# Antibody side chains at the surface of a PqqD family protein

The target was a PqqD family protein from Sphingomonadaceae, possibly a single domain of it, and the binder was an antibody Fv.

Target sequence: MAGSQAIGCTMPLTLGSPVEGASRPSFHASLDGQAAIVELDSGAVFRLAKQATPGEIAEVLQSKREEIEDAATRLAGDGFITHRDGGVEILITALDL

Starting heavy and light chains: VH: QVQLQESGPGLVKPSETLSLTCTVSGFSLTRYAGHWVRQAPGKGLEWLGVIMYNRRQPYNTPFTSRLTISVDTSKNQFSLKLSSVTAADTAVYYCARFSLWDDHHWGQGTLVTVSS VL: EIVLTQSPDFQSVTPKEKVTITCRASQSSSTYLHWYQQKPDQSPKLLIKHASSLQSGIPSRFSGSGSGTDFTLTINSLEAEDAATYYCQQLSNGQATFGQGTKLEIK

A model of the two together, with the target as the first chain:
């Protein structure tokens, strides 16, 4: 991971709390001090929580935060980000897990 | 130390396939994506596409029907094939590593001329 | 998706003068815009990352600013060695978009 030559990078992405009311499971995040949203598509949710009932998905995804953070960090580092007003968005798919 | 080096034929005949390989050192292609960018003589930089190991590989839209990028992580190499070339494909071809966290690195570039 | 438009395409400038190059993104973005310098027969060289972060080894006369859609590269006291073509770049959705380039020549 990160060299520090151009960016402060000891923890370039930090996963935060779940986003309430989102249509897809999502987490707030900080990307090098800027606001970010980490979103999981249905394939990613299936990979991480395939045995969970619908009511258990949020809790199971919370237990998988380390995997979600790692994937989001790799995606952001390679420029798989969407630029939005107020920050960036990162979409995790099954292929990223 | 990060290095990227392009290799392949410098002359390709029209209608044939342009094939190039980028050999990398100082980083793992299982960790970083590899990019191909070209530059026609006297023109600007044109992004061609990207490969992550067994993952997403978007290409620049005009090239989706002719372009294949592949990776061999055991050899620390990624490759470009561009089919059905014309004189418009004459360019210096660069491989590169781009990153939000780390430095950007480019190969030295290799000129490929499409000519009869 | 994103188109980066630079201005000007070409500029002939006198040494020691201030030069300003702009890059406009077709969609609003964060500060994740980069600037490159390319001299003839050389690979592009990264000058500035994230709109304003000067890379190691780059002279302090270079600076960058901007966010959203409008970004600026400034050379505060032009040196003869700064004659080159300059490109802005953005990484988005796995793609690397470049501006069309700005060629600077010394009078």
């Amino acid at each position: 991971m990160a060299g520090s030559q151009a960016i402060g990078c000891t923890m370039p992405l930090t996963l935060g709390s779940p986003v309430e009311g989102a249509s897809r499971p999502s987490f707030h995040a900080s990307l090098d001090g800027q606001a970010a949203i980490v979103e999981l598509d249905s394939g990613a949710v299936f990979r991480l929580a395939k045995q969970a009932t619908p009511g258990e998905i949020a809790e199971v995804l919370q237990s998988k935060r380390e995997e979600i953070e790692d994937a989001a960090t790799r995606l952001a580092g390679d420029g798989f980000i969407t630029h939005r007003d107020g920050g960036v968005e990162i979409l995790i798919t099954a292929l990223d897990l | 130390q990060v290095q990227l080096q392009e290799s392949g034929p410098g002359l390709v005949k029209p209608s044939e396939t342009l094939s190039l390989t980028c050999t990398v050192s100082g980083f793992s292609l299982t960790r970083y994506a590899g990019h191909w960018v070209r530059q026609a003589p006297g023109k600007g930089l044109e992004w061609l596409g990207v490969i992550m190991y067994n993952r997403r590989q978007p290409y620049n839209t005009p090239f989706t029907s002719r372009l294949t990028i592949s990776v061999d992580t055991s050899k620390n190499q990624f490759s470009l094939k561009l089919s059905s070339v014309t004189a418009a494909d004459t360019a210096v071809y660069y491989c590169a590593r781009f990153s939000l966290w780390d430095d950007h690195h480019w190969g030295q570039g290799t000129l490929v001329t499409v000519s009869s | 998706e994103i188109v980066l438009t630079q201005s000007p395409d070409f500029q002939s400038v006198t040494p020691k003068e201030k030069v300003t190059i702009t890059c406009r993104a077709s969609q609003s973005s964060s500060t994740y815009l980069h600037w490159y310098q390319q001299k003839p027969d050389q690979s592009p060289k990264l000058l500035i990352k994230h709109a304003s972060s000067l890379q190691s080894g780059i002279p302090s006369r270079f600076s960058g600013s901007g966010s959203g859609t409008d970004f600026t590269l400034t050379i505060n006291s032009l040196e003869a060695e700064d004659a080159a073509t300059y490109y802005c770049q953005q990484l988005s959705n796995g793609q690397a978009t470049f501006g069309q380039g700005t060629k600077l020549e010394i009078k």

The site centred on target residues L75 to H83, which ran from a helix through a loop (G79, F80, I81) into a strand. Target M11, L31, Q34, L95 and D96 lay around this stretch.

All structures and outcomes here came from prediction, and none was measured. Residues are numbered sequentially along each chain. Each round altered the best design so far, called the reference, and was judged against it.

## 1. Heavy-chain R55->Y

The substitution R55->Y left predicted binding about the same. In CDR-H2, arginine had hydrogen-bonded to the backbone of target L95 and rested against D96, but it also lay near the like charge of target R74. Tyrosine made no lasting contact, so relief from repulsion may have offset the lost interactions.

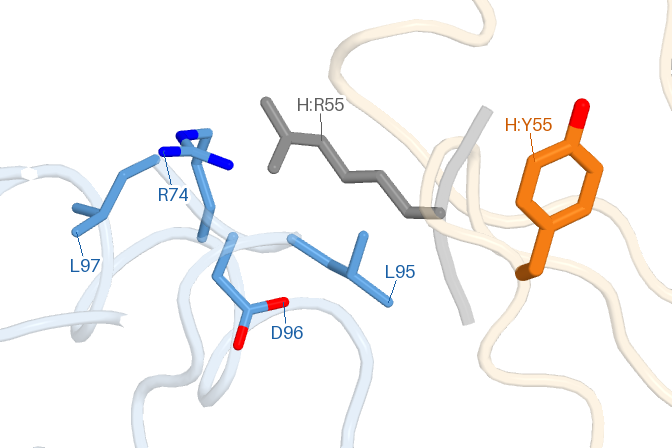
Heavy-chain R55->Y, with the old side chain gray, the new one orange and target R74, L95 and D96 blue. Dashes in these pictures mark polar contacts in a single prediction; some don't hold up in repeat predictions, and the text doesn't count them.

## 2. Light-chain Y32->N

With Y32->N, the antibody was predicted to bind worse. The CDR-L1 tyrosine had lain against target L31, I81, H83 and V88, a largely nonpolar patch. The variant could not be placed reliably, but a small polar amide probably covered that surface poorly.

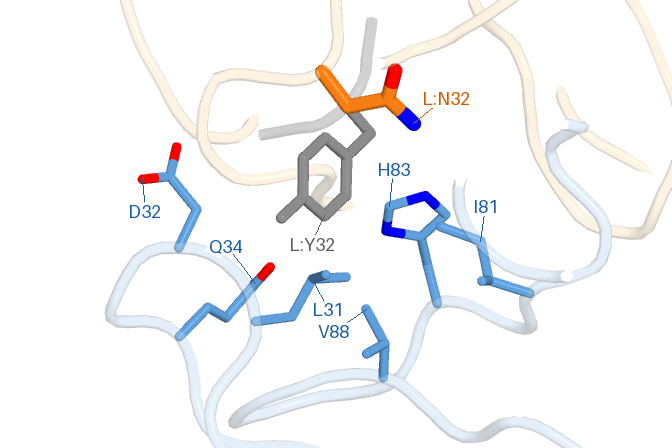
Light-chain Y32->N beside target L31, I81, H83 and V88.

## 3. Light-chain G94->A

Predicted binding was far weaker after G94->A. This CDR-L3 glycine had formed a backbone hydrogen bond with target G79, and the alanine variant had no dependable bound structure. Even a methyl group may have crowded the site or disfavored a backbone shape open to glycine.

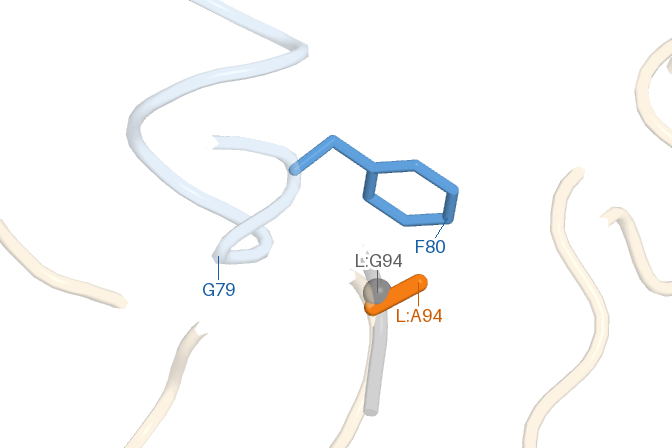
Light-chain G94->A with target G79 and F80.

## 4. Heavy-chain D102->L

D102->L made little difference to predicted binding. The CDR-H3 aspartate had only grazed target A2, whereas leucine settled against A6. A small nonpolar contact near the target's N-terminus apparently offered little.

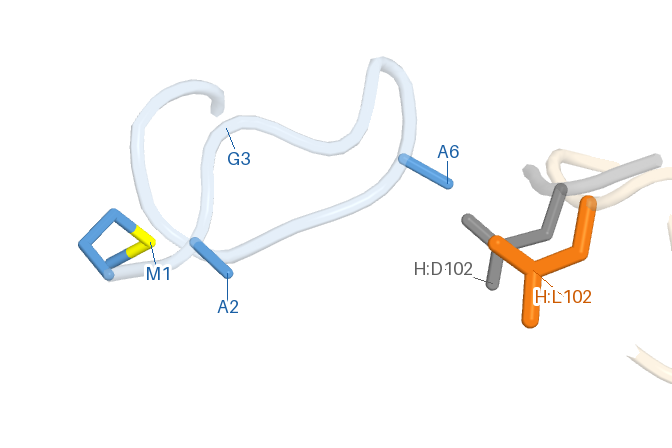
Heavy-chain D102->L near target A2 and A6.

## 5. Heavy-chain R31->D

The R31->D variant was predicted to bind better and became the reference. In CDR-H1, arginine had brushed target R74 and D78, and aspartate touched G3 and R74 just as lightly. Heavy-chain R55 also gained packing against target R74. The likeliest explanation was electrostatic: a negative charge had replaced a positive one near that target arginine, and charges can interact without close packing.

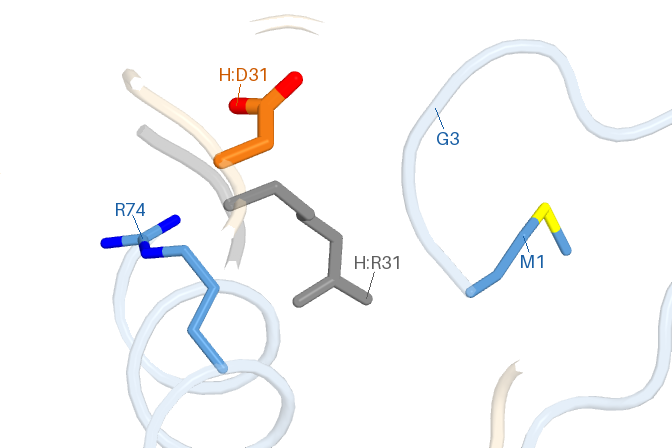
Heavy-chain R31->D with target M1, G3 and R74.

## 6. Heavy-chain G26->F + R55->V

Together, G26->F + R55->V weakened predicted binding. Position 26 made no persistent target contact with either side chain. Valine at 55 exchanged contact with target R74, along with the charge repulsion, for packing against L95, and some contacts formed elsewhere. These changes did not explain the decline, and neither substitution was tested alone.

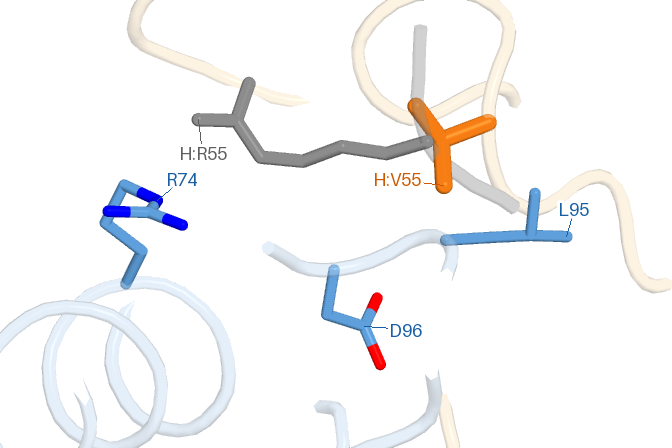
Heavy-chain R55->V near target R74, L95 and D96.

## 7. Light-chain S29->I

Predicted binding was stronger with S29->I, which was carried forward. Serine in CDR-L1 had scarcely reached target H83, while the larger isoleucine packed against it. Nearby, light-chain Q27 gained a hydrogen bond to the backbone of target H83, light-chain S30 gained one to target Q34, and light-chain S92 met target I81. Although heavy-chain R55 lost its packing against target R74, the added bulk seemed to seat the light-chain loops better.

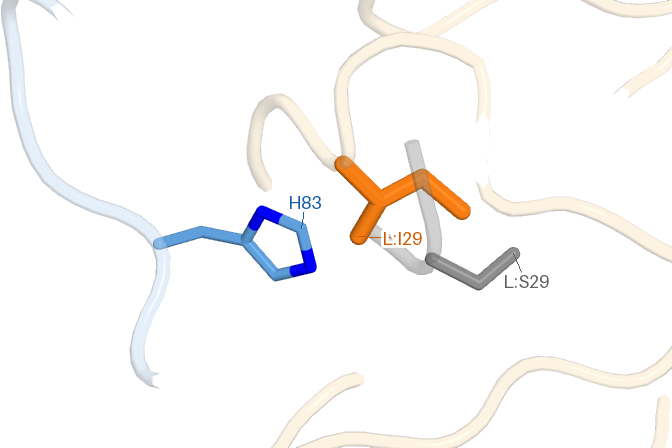
Light-chain S29->I beside target H83.

## 8. Heavy-chain M52->V + light-chain S28->N

The pair M52->V + S28->N was predicted to bind about as well as the reference and was not kept. Valine preserved methionine's nonpolar contact with target F80, and asparagine, like serine, only skimmed target H83.

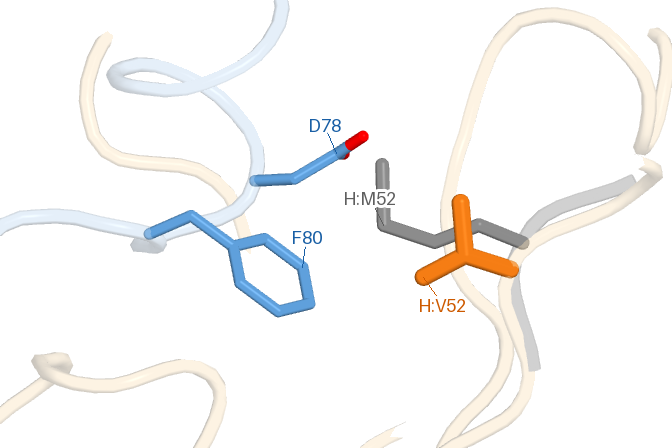
Heavy-chain M52->V with target D78 and F80.

## 9. Heavy-chain L100->I + light-chain Q95->D

After L100->I + Q95->D, predicted binding was much weaker. The CDR-H3 leucine had packed against target A76 and I81. Isoleucine kept the backbone hydrogen bond with target G77 but packed only against that residue, suggesting that branching nearer the backbone fitted poorly. Light-chain position 95 had no stable target contact before or after, though its new charge could have acted indirectly.

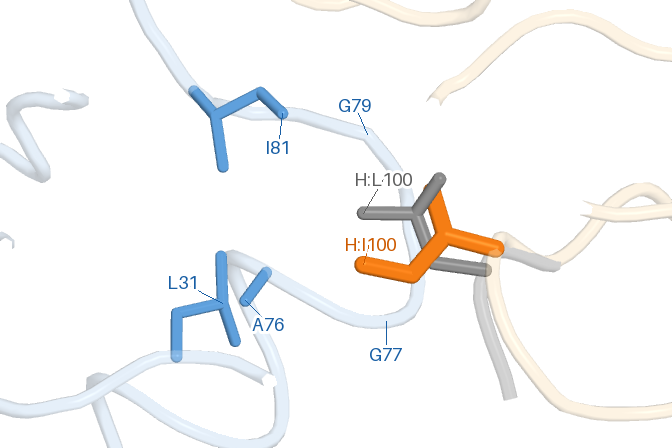
Heavy-chain L100->I among target A76, G77, G79 and I81.

## 10. Heavy-chain A33->N

A33->N left predicted binding essentially unchanged. Both residues at this CDR-H1 position made only glancing contact with target D78, so the added amide evidently found no useful partner.

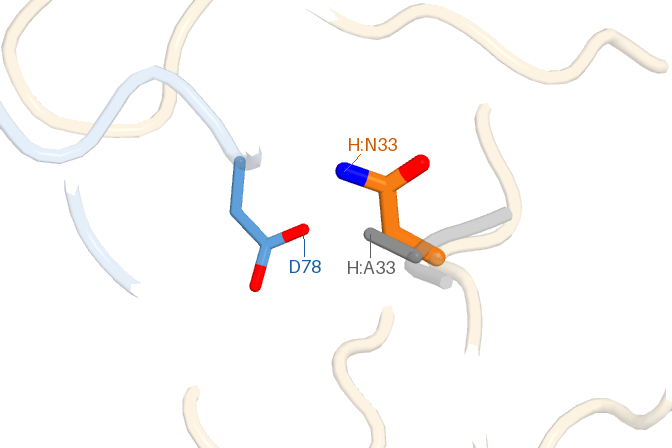
Heavy-chain A33->N next to target D78.

## 11. Light-chain Q27->N

The Q27->N variant was predicted to bind much like the reference. Glutamine had hydrogen-bonded to the backbone of target H83, and the shorter asparagine lost that contact. The bond was probably worth little, as is common where water can replace a partner.

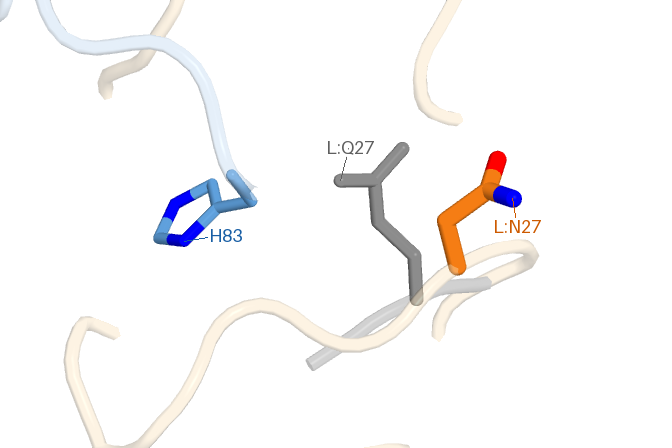
Light-chain Q27->N near target H83.

## 12. Heavy-chain W101->D

Predicted binding held about level with W101->D. The CDR-H3 tryptophan had touched target P12, L31, A76 and G77 and hydrogen-bonded to the backbone of T73. Aspartate instead lay against target M11, as did heavy-chain L100 and light-chain Y32, the latter leaving target L31. This regrouping around M11 may have compensated for the missing ring.

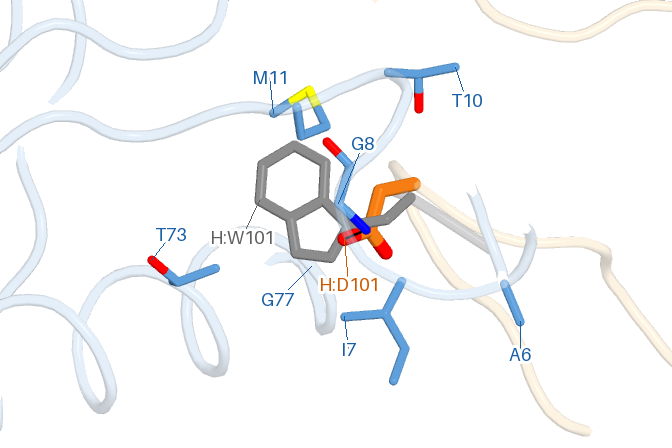
Heavy-chain W101->D with target M11, T73 and G77.

## 13. Light-chain T31->V

T31->V brought no appreciable change in predicted binding. Neither the reference's threonine nor the similarly sized valine engaged the target consistently. Neighboring light-chain Y32 lost contact with target I81 at no evident cost.

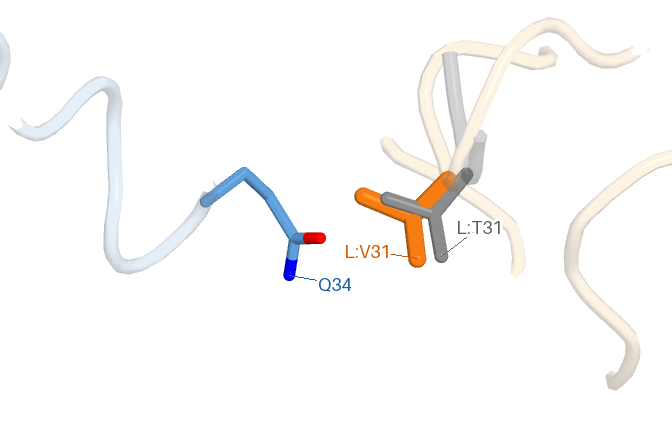
Light-chain T31->V near target Q34.

## 14. Heavy-chain M52->L + W101->S

With M52->L + W101->S, the antibody was predicted to bind better, and both substitutions entered the reference. Leucine kept methionine's contact with target F80 and added D78. Serine gave up tryptophan's contacts for target M11, which heavy-chain L100 and light-chain Y32 also reached. Y32 again left target L31, while light-chain N93 gained packing against target T82.

Similar regrouping had brought no net gain in round 12. The benefit could therefore have come from leucine's fit, from a small uncharged residue at 101, or from both.

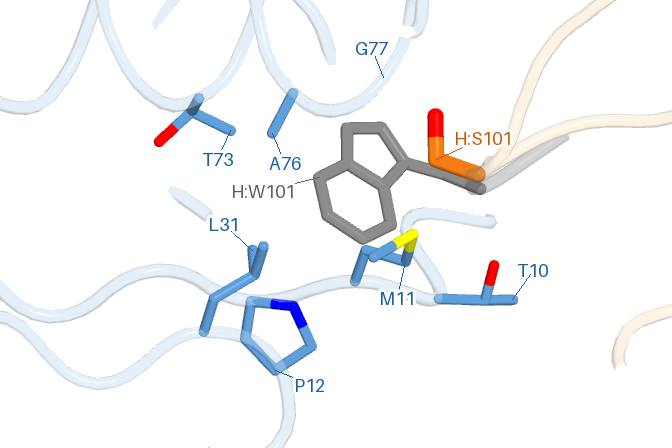
Heavy-chain W101->S among target M11, P12, L31, T73, A76 and G77.

## 15. Heavy-chain L100->T + light-chain Y32->R

The combination L100->T + Y32->R was predicted to bind far worse. Threonine hydrogen-bonded to the backbone of target A76 and G77 but lost leucine's packing against M11, G79 and I81. Arginine retained target I81 while losing tyrosine's contacts with M11 and H83. Heavy-chain S101 also parted from target M11, and light-chain S30 lost its bond to target Q34. New polar bonds apparently could not replace the nonpolar packing, though each substitution's share remained unknown.

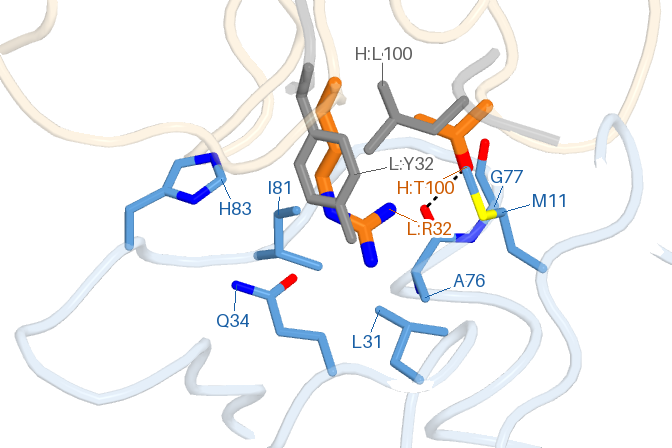
Heavy-chain L100->T + light-chain Y32->R with target M11, A76, G77, I81 and H83.

## 16. Light-chain G94->N

G94->N made predicted binding much weaker. Asparagine kept the backbone bond with target G79 and added packing against F80, and light-chain S92 gained contacts with target H83. However, light-chain N93 lost its hydrogen bond to target T82, and heavy-chain L100 no longer packed against target G79 and I81. Taken with round 3, this suggested that a side chain here disturbed the fit of the surrounding loops.

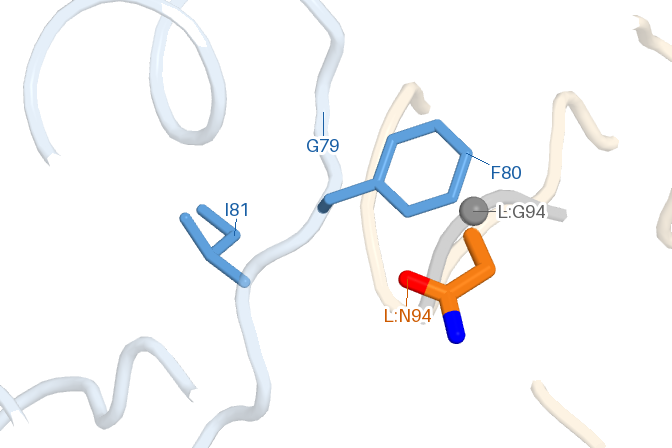
Light-chain G94->N beside target G79, F80 and I81.

## The best design and what the target favored

The reference from round 14 ranked highest and was predicted to bind far better than the start. It carried heavy-chain R31->D + M52->L + W101->S and light-chain S29->I.

Final heavy and light chains: VH: QVQLQESGPGLVKPSETLSLTCTVSGFSLTDYAGHWVRQAPGKGLEWLGVILYNRRQPYNTPFTSRLTISVDTSKNQFSLKLSSVTAADTAVYYCARFSLSDDHHWGQGTLVTVSS VL: EIVLTQSPDFQSVTPKEKVTITCRASQSISTYLHWYQQKPDQSPKLLIKHASSLQSGIPSRFSGSGSGTDFTLTINSLEAEDAATYYCQQLSNGQATFGQGTKLEIK

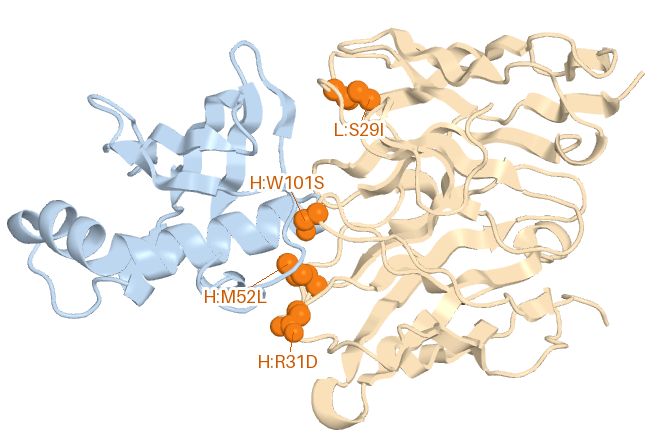
The final complex, with the target pale blue, the antibody pale orange and side chains that differ from the start as orange spheres.

The modelled interface rested on backbone hydrogen bonds flanked by nonpolar packing. Light-chain N93 and G94 paired with the target loop from G79 to I81, and heavy-chain S99 and L100 bonded to target G77. Heavy-chain L52, R56 and P58 gathered around target F80, with R56 also forming a salt bridge to target D96.

In the light chain, the predictions favored glycine at 94, tyrosine at 32 and a nonpolar isoleucine at 29, the last two against target H83. In the heavy chain, they favored leucine at 100, an acidic residue at 31 near target R74, and leucine at 52 combined with serine at 101. A large ring at 101 was dispensable, and the single substitutions at heavy-chain 33, 55 and 102 and light-chain 27 and 31 mattered little.

The predictions argued against adding a side chain at light-chain 94 or trading the ring at light-chain 32 for a small polar group. On the evidence of paired substitutions only, they also disfavored arginine at light-chain 32, β-branched residues at heavy-chain 100, and heavy-chain F26 together with V55.